Interviewer: One arginine on the target, an RpiB/LacA/LacB family sugar-phosphate isomerase from Actinomyces, meets both acidic and aromatic side chains of our 70-residue, two-helix minibinder.

The target sequence is MKIAWGSDQSDHPVVRRLEEVLIALGHDIQSVPAHGGDWVDVGHQVGEAVACRCARRGVACCSTGTGVAMAANKVSGVRAAVCSDRELAEQVRLFNHANVLALSLERTAPEDVEEIVKTWLRTPDGAAQRDSVDRLETR

The starting binder is GLSPESRRRLYMLMMIYRALRELYRRVARRLERGEFRDEEDREEKEEGLRYAEERMEEIMEEIIRILAAA

Backbone model:
């Protein structure tokens, strides 16, 4: 799977763990922005990669995760969500079809990253909220 | 009886379980009909079925644990 990812803090335990997990799962990963940037640049470029279908999924990190999610969500076709645990990662896939995962550097334990990311990547789109997701996309 | 917290947990678990079961049925039907774009899409759908089966089993085990502890 092709995955775009980035963080506004590149030297953080959560970021190091994220990269390790993505590589270990055998995904084709691309770090954006190529030369760094703040949370606006990170969220926007991860979102654009997903929207243009240059990547199938995106993962974006910042201190709270909320900034990168907001930035990504300004991009048409992007559905970014902040997830702090495995069950929330599952739910945003089943019910909201999230195509960008946002991680909080401050609120995510590095040891939880693998389960959050694996669950998010393995969970397919659910049918229960499809009409609502479609309505979101037409606004 | 069950605490309010345990009741809320059971409700959430059942909601997720039903979503996974519906997803399983839908994806299995599409695979049986050959409704996939390419080999990568077929493999992704098959992984989704495995995920749904695994998760439904885990959820049922947790439901049983909650009920046994009440």
């Amino acid at each position: 799977m092709k995955i775009a990812w980035g963080s506004d803090q590149s030297d953080h335990p959560v970021v190091r763990r994220l990269e390790e997990v993505l590589i270990a799962l055998g995904h084709d990963i691309q770090s954006v922005p190529a030369h760094g940037g703040d949370w606006v640049d990170v969220g926007h470029q991860v979102g654009e990669a997903v929207a243009c279908r240059c990547a199938r999924r995106g993962v974006a990190c910042c201190s709270t995760g909320t900034g990168v999610a907001m930035a990504a969500n300004k991009v048409s076709g992007v559905r970014a969500a902040v997830c702090s645990d495995r069950e929330l990662a599952e739910q945003v896939r089943l019910f909201n079809h999230a195509n960008v995962l946002a991680l909080s550097l401050e609120r995510t334990a590095p040891e939880d990253v693998e389960e959050i990311v694996k669950t998010w990547l393995r969970t397919p789109d659910g049918a229960a909220q499809r009409d609502s997701v479609d309505r979101l996309e037409t606004r | 009886g069950l605490s309010p917290e345990s009741r809320r947990r059971l409700y959430m678990l059942m909601m997720i379980y039903r979503a996974l079961r519906e997803l399983y049925r839908r994806v299995a039907r599409r695979l049986e009909r050959g409704e996939f774009r390419d080999e990568e899409d077929r493999e992704e759908k098959e992984e989704g079925l495995r995920y749904a089966e695994e998760r439904m089993e885990e959820i049922m085990e947790e439901i049983i644990r909650i009920l046994a502890a009440a």

How should I read the outcomes?

Designer: The structures are computed, so every effect on binding is a prediction, not a measurement. That arginine is the target's R122. All swaps are in the binder, and each mutant is compared with the baseline, the best design so far.

Interviewer: Take R to E at position 9 and E to R at position 47. The old residues form salt bridges with the target's E87 and R122, respectively. Would you anticipate weaker binding?

Designer: Yes, far weaker binding is predicted, with no reliable pose. Both reversals probably put like charges face to face.

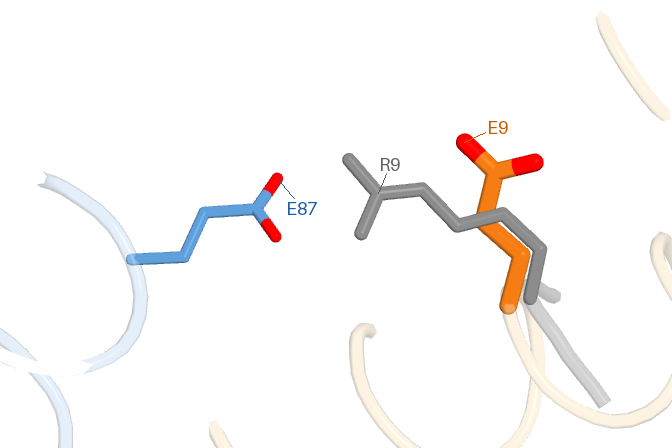
R to E at position 9, with the old side chain gray, the new one orange and the target's E87 blue. In every panel, a dashed line is a polar contact in that particular model; the description keeps to bonds found in a majority of the models.

Interviewer: Is R to I at position 9, with E to D at position 44, a gain or a loss? The originals pair with the target's E87 and R56.

Designer: A predicted loss, and the binder's placement is uncertain. Isoleucine has no charge and aspartate has less reach, so either pairing could suffer.

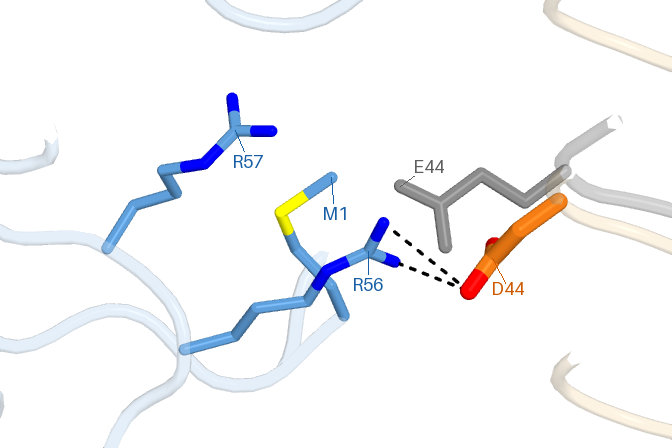
E to D at position 44, near the target's M1, R56 and R57.

Interviewer: The binder's A19 rests against the target's F95, and its E54 pairs with the target's R122. What happens with A to P at position 19 and E to N at position 54?

Designer: Predicted binding deteriorates, and no clear pose emerges. Proline may distort the first helix, while asparagine gives up a charge.

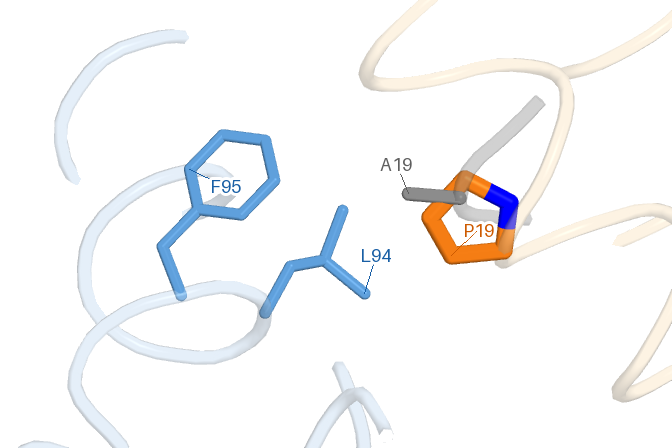
A to P at position 19, beside the target's L94 and F95.

Interviewer: How is recognition affected by I to T at position 16 and E to Q at position 44? The isoleucine touches the target's Q91, and the glutamate pairs with its R56.

Designer: Modelled recognition suffers. Without a dependable pose, I can only suspect reduced nonpolar packing, a lost salt bridge, or both.

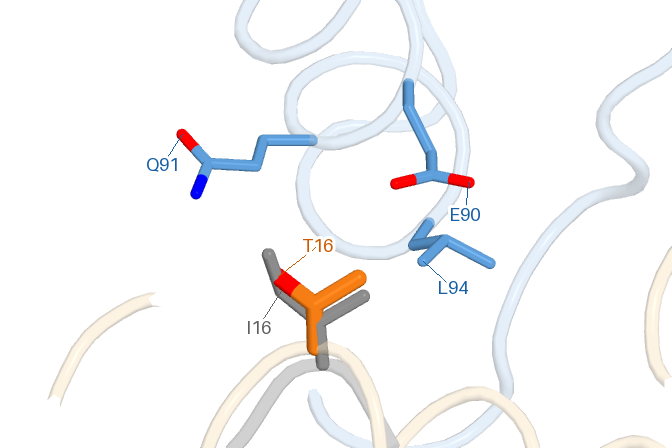
I to T at position 16, with the target's E90, Q91 and L94.

Interviewer: The binder's Y51 lies against the target's E90, T119, R122 and T123, hydrogen bonding to E90 and T123. Its E58 pairs with the target's R86. Is binding better after Y to I at position 51 and E to D at position 58?

Designer: No, it is predicted to be far worse, with no convincing placement. Isoleucine lacks the ring and hydroxyl behind those contacts, though the shorter acid may share the blame.

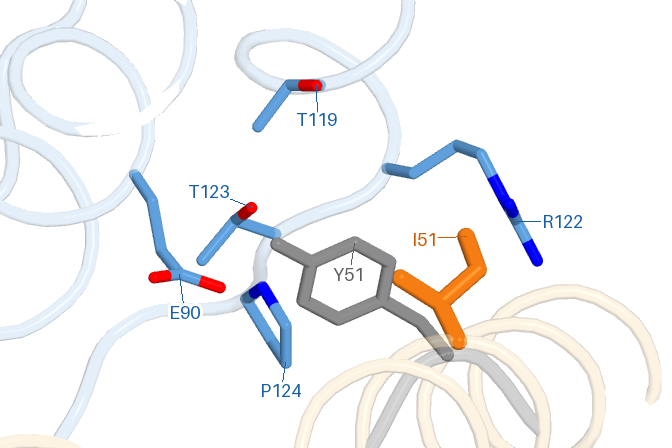
Y to I at position 51, overlaid on the earlier pose, with the target's E90, T119, R122 and T123.

Interviewer: Would you expect weaker binding from M to F at position 15 and E to Y at position 47? The methionine contacts the target's F95, and the glutamate pairs with its R122.

Designer: Yes, weaker binding is expected, and the new contacts are unresolved. Tyrosine cannot form that salt bridge, and phenylalanine may fit less easily than flexible methionine.

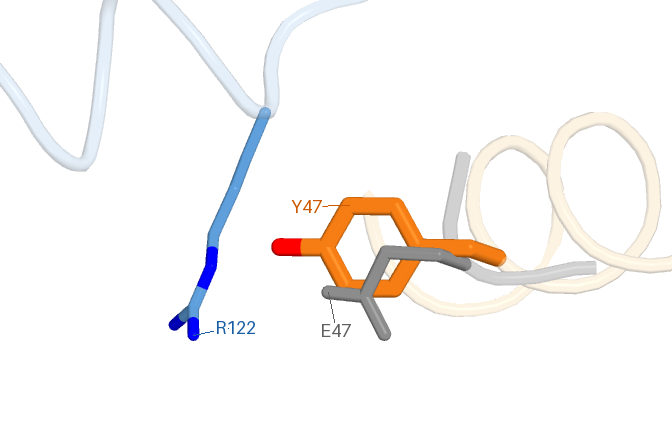
E to Y at position 47, beside the target's R122.

Interviewer: Consider L to N at position 23 and E to D at position 40. The leucine sits against the target's P124, and the glutamate grazes its M1. Gain or loss?

Designer: A predicted gain, so both swaps enter the baseline. The binder's N23 still touches the target's P124 and adds a hydrogen bond to the backbone of its D125, while the new aspartate has no lasting partner. The binder's A19 also gains contact with the target's L94, and its E44 with the target's R57. Asparagine's amide plausibly suits this loop backbone, but neither swap is tested alone.

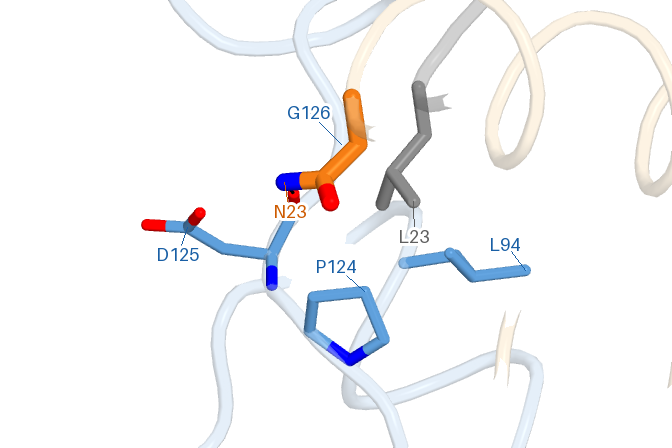
L to N at position 23, with the target's L94, P124, D125 and G126.

Interviewer: What happens with E to N at position 44 and R to W at position 50? The glutamate now bridges the target's R56 and R57, and the arginine only brushes its R122.

Designer: Computed binding deteriorates sharply, leaving no trustworthy pose. Removing the acid from two arginines seems costly, and tryptophan's bulk may add trouble.

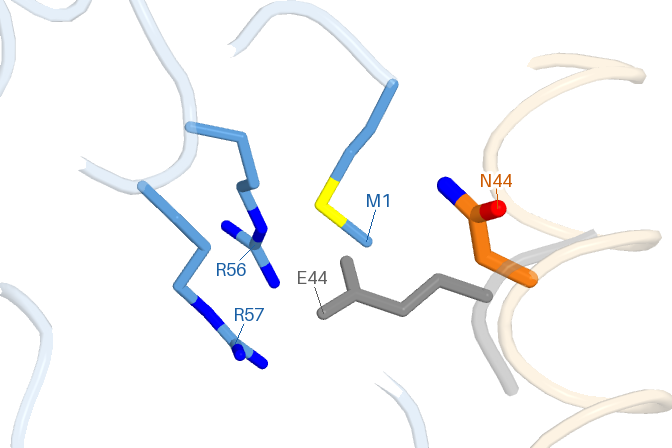
E to N at position 44, overlaid on the earlier pose, with the target's M1, R56 and R57.

Interviewer: How does recognition respond to E to D at position 47 and R to E at position 50? The glutamate lies along the target's R122 in a salt bridge, while the arginine hardly reaches it.

Designer: Predicted recognition suffers. The binder's D47 keeps the bridge but loses the packing, and its E50 remains marginal. Contacts with the target's F95, D125 backbone and R57 also drop away, so perhaps the shorter acid shifts the binder.

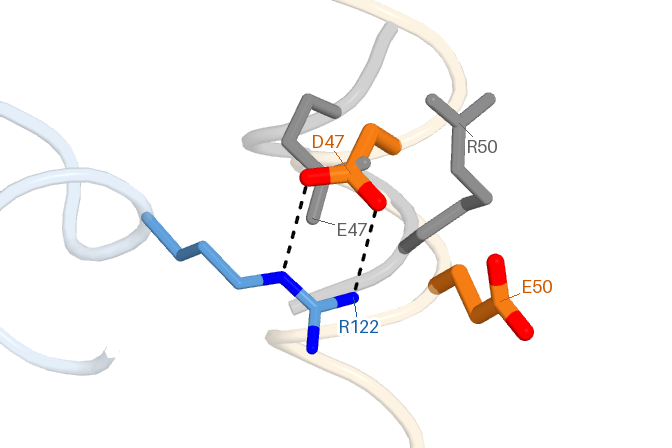
E to D at position 47 and R to E at position 50, around the target's R122.

Interviewer: Is binding better after R to A at position 9 and E to P at position 47, replacing the partners of the target's E87 and R122?

Designer: No, it is far worse in the prediction, with no settled arrangement. Both charges disappear, and proline probably disrupts the second helix.

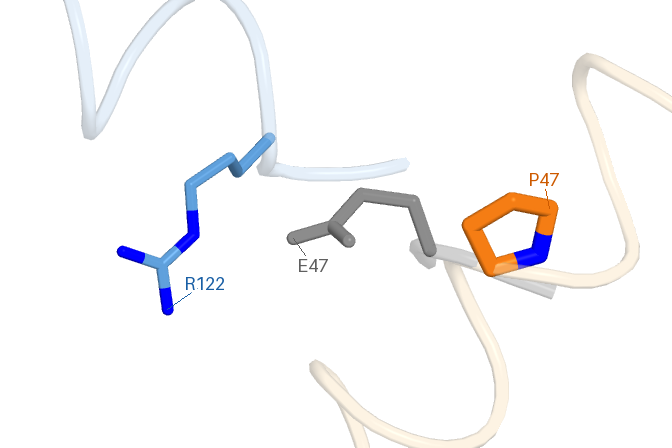
E to P at position 47, next to the target's R122.

Interviewer: Would you anticipate weaker binding from E to Q at position 47 alone? That glutamate has both packing and a salt bridge with the target's R122.

Designer: Yes, weaker binding is predicted. Glutamine keeps the packing but loses the bridge. Since the two side chains are similar in size, the charge itself appears to matter.

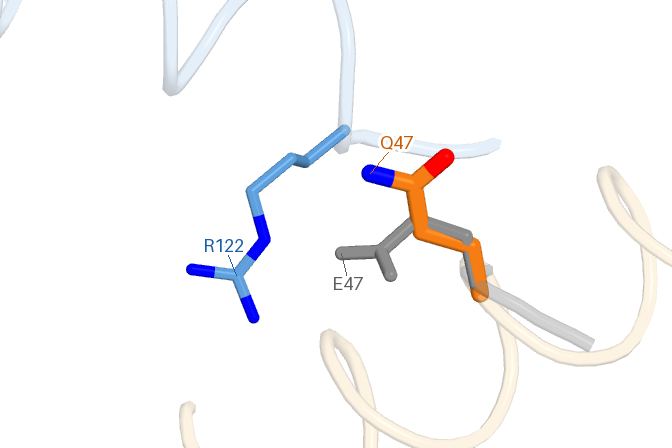
E to Q at position 47, alongside the target's R122.

Interviewer: Now I to R at position 16 and R to Y at position 50. In this baseline the isoleucine meets the target's L94, and the arginine skims its R122. Gain or loss?

Designer: A large predicted loss, without a credible pose. A long, charged side chain probably sits poorly against leucine, though I cannot separate that from the tyrosine's effect.

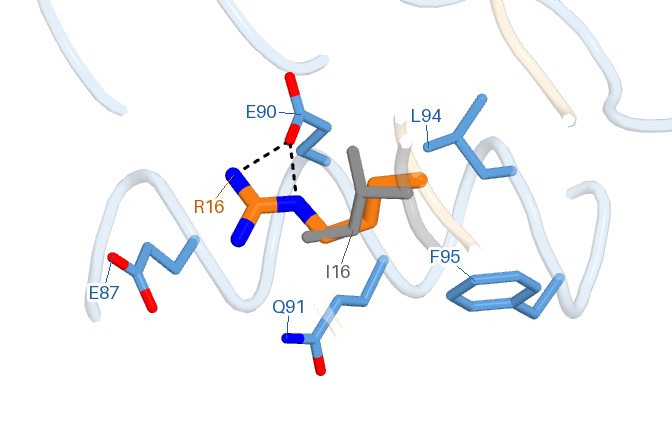
I to R at position 16, with the target's E87, E90, Q91, L94 and F95.

Interviewer: What happens with M to R at position 15 and R to E at position 37? The methionine leans on the target's F95, and the arginine, in the binder's loop, is near the target's R56.

Designer: Predicted binding improves, and both swaps join the baseline. The binder's R15 still lies against the target's F95, while its E37 has no consistent contact. Relief of charge repulsion could explain it, as could arginine's liking for aromatic rings.

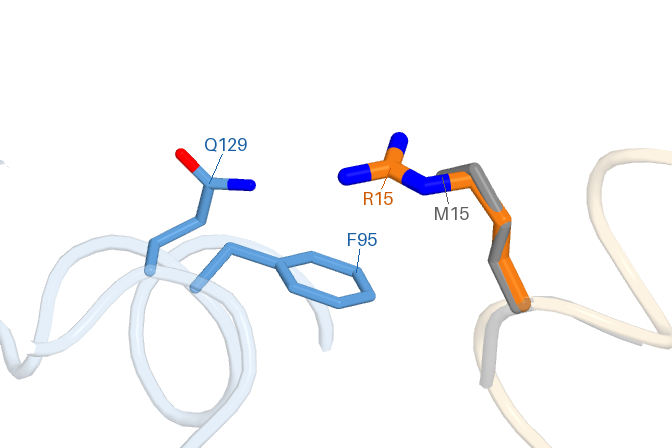
M to R at position 15, with the target's F95 and Q129.

Interviewer: What do L to D at position 20 and N to S at position 23 do to recognition? The leucine touches the target's L94 and P124. The asparagine also touches that proline and bonds to the target's D125 backbone.

Designer: Modelled recognition suffers badly, and the pose is in doubt. Burying an acid against nonpolar residues is probably costly, and serine may be too short for the hydrogen bond.

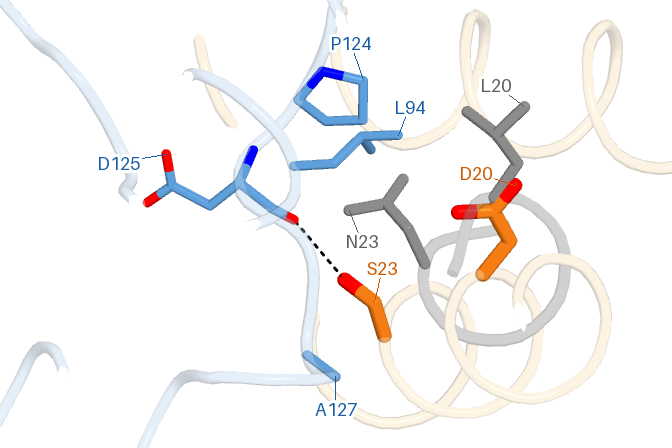
L to D at position 20 and N to S at position 23, with the target's L94, P124, D125 and A127.

Interviewer: Is binding better after A to V at position 19, where alanine contacts the target's L94 and F95?

Designer: Not better; it is predicted to be about the same, so the baseline stays. Valine touches the same pair, while the binder's L20 loses the target's P124. The extra bulk seems tolerated without adding anything.

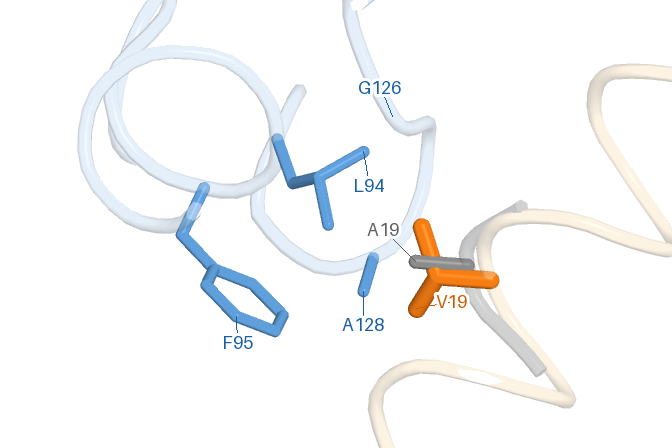
A to V at position 19, with the target's L94, F95, G126 and A128.

Interviewer: Would you expect weaker binding from R to Y at position 26? That arginine forms a salt bridge with the target's D125 and sits near its R130.

Designer: No, better binding is expected, and this mutant becomes the baseline. Tyrosine lies against the target's G126 and A127. The binder's N23 moves its backbone hydrogen bond from the target's D125 to P124 and settles against D125 and G126, while the binder's L20 leaves that proline. A flat ring on small loop residues, plus less repulsion, probably outweighs the lost bridge.

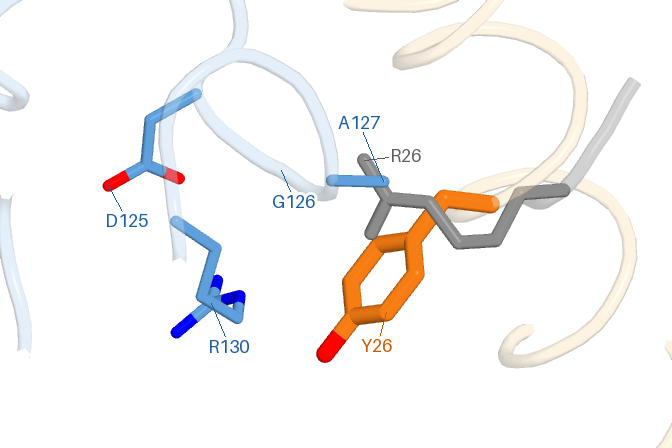
R to Y at position 26, with the target's D125, G126, A127 and R130.

Interviewer: Which design is best overall?

Designer: That one, with a confidently modelled interface and far better predicted binding than the start. It carries M to R at position 15, L to N at position 23, R to Y at position 26, R to E at position 37 and E to D at position 40.

Its sequence is GLSPESRRRLYMLMRIYRALRENYRYVARRLERGEFEDEDDREEKEEGLRYAEERMEEIMEEIIRILAAA

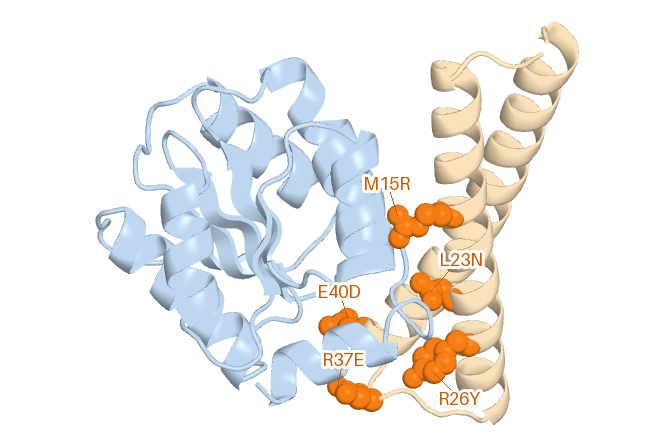
The whole complex, with the target pale blue, the binder pale orange and side chains that differ from the start as orange spheres.

Interviewer: What does this target want from a binder?

Designer: The predictions favor acids facing its arginines. In the final model, the binder's E37 meets the target's R53, D41 meets R56, E44 meets R56 and R57, E47 and E54 meet R122, and E58 meets R86. Among these, only the binder's E47 is tested alone. Its Y51 supplies a ring and hydroxyl near the target's E90 and T123, while its R9 and R55 pair with the target's E87 and E90.

Along the binder's first helix, they favor nonpolar side chains at positions 16, 19 and 20 against the target's L94 and F95 patch, with arginine accepted at position 15. For the target's loop from P124 to A128, they favor an amide at binder position 23 to bond with the backbone, and tyrosine at position 26.

They argue against reversing, neutralizing or shortening the salt-bridging side chains, charging positions 16 or 20, and putting proline in either helix, though most of those warnings rest on paired swaps.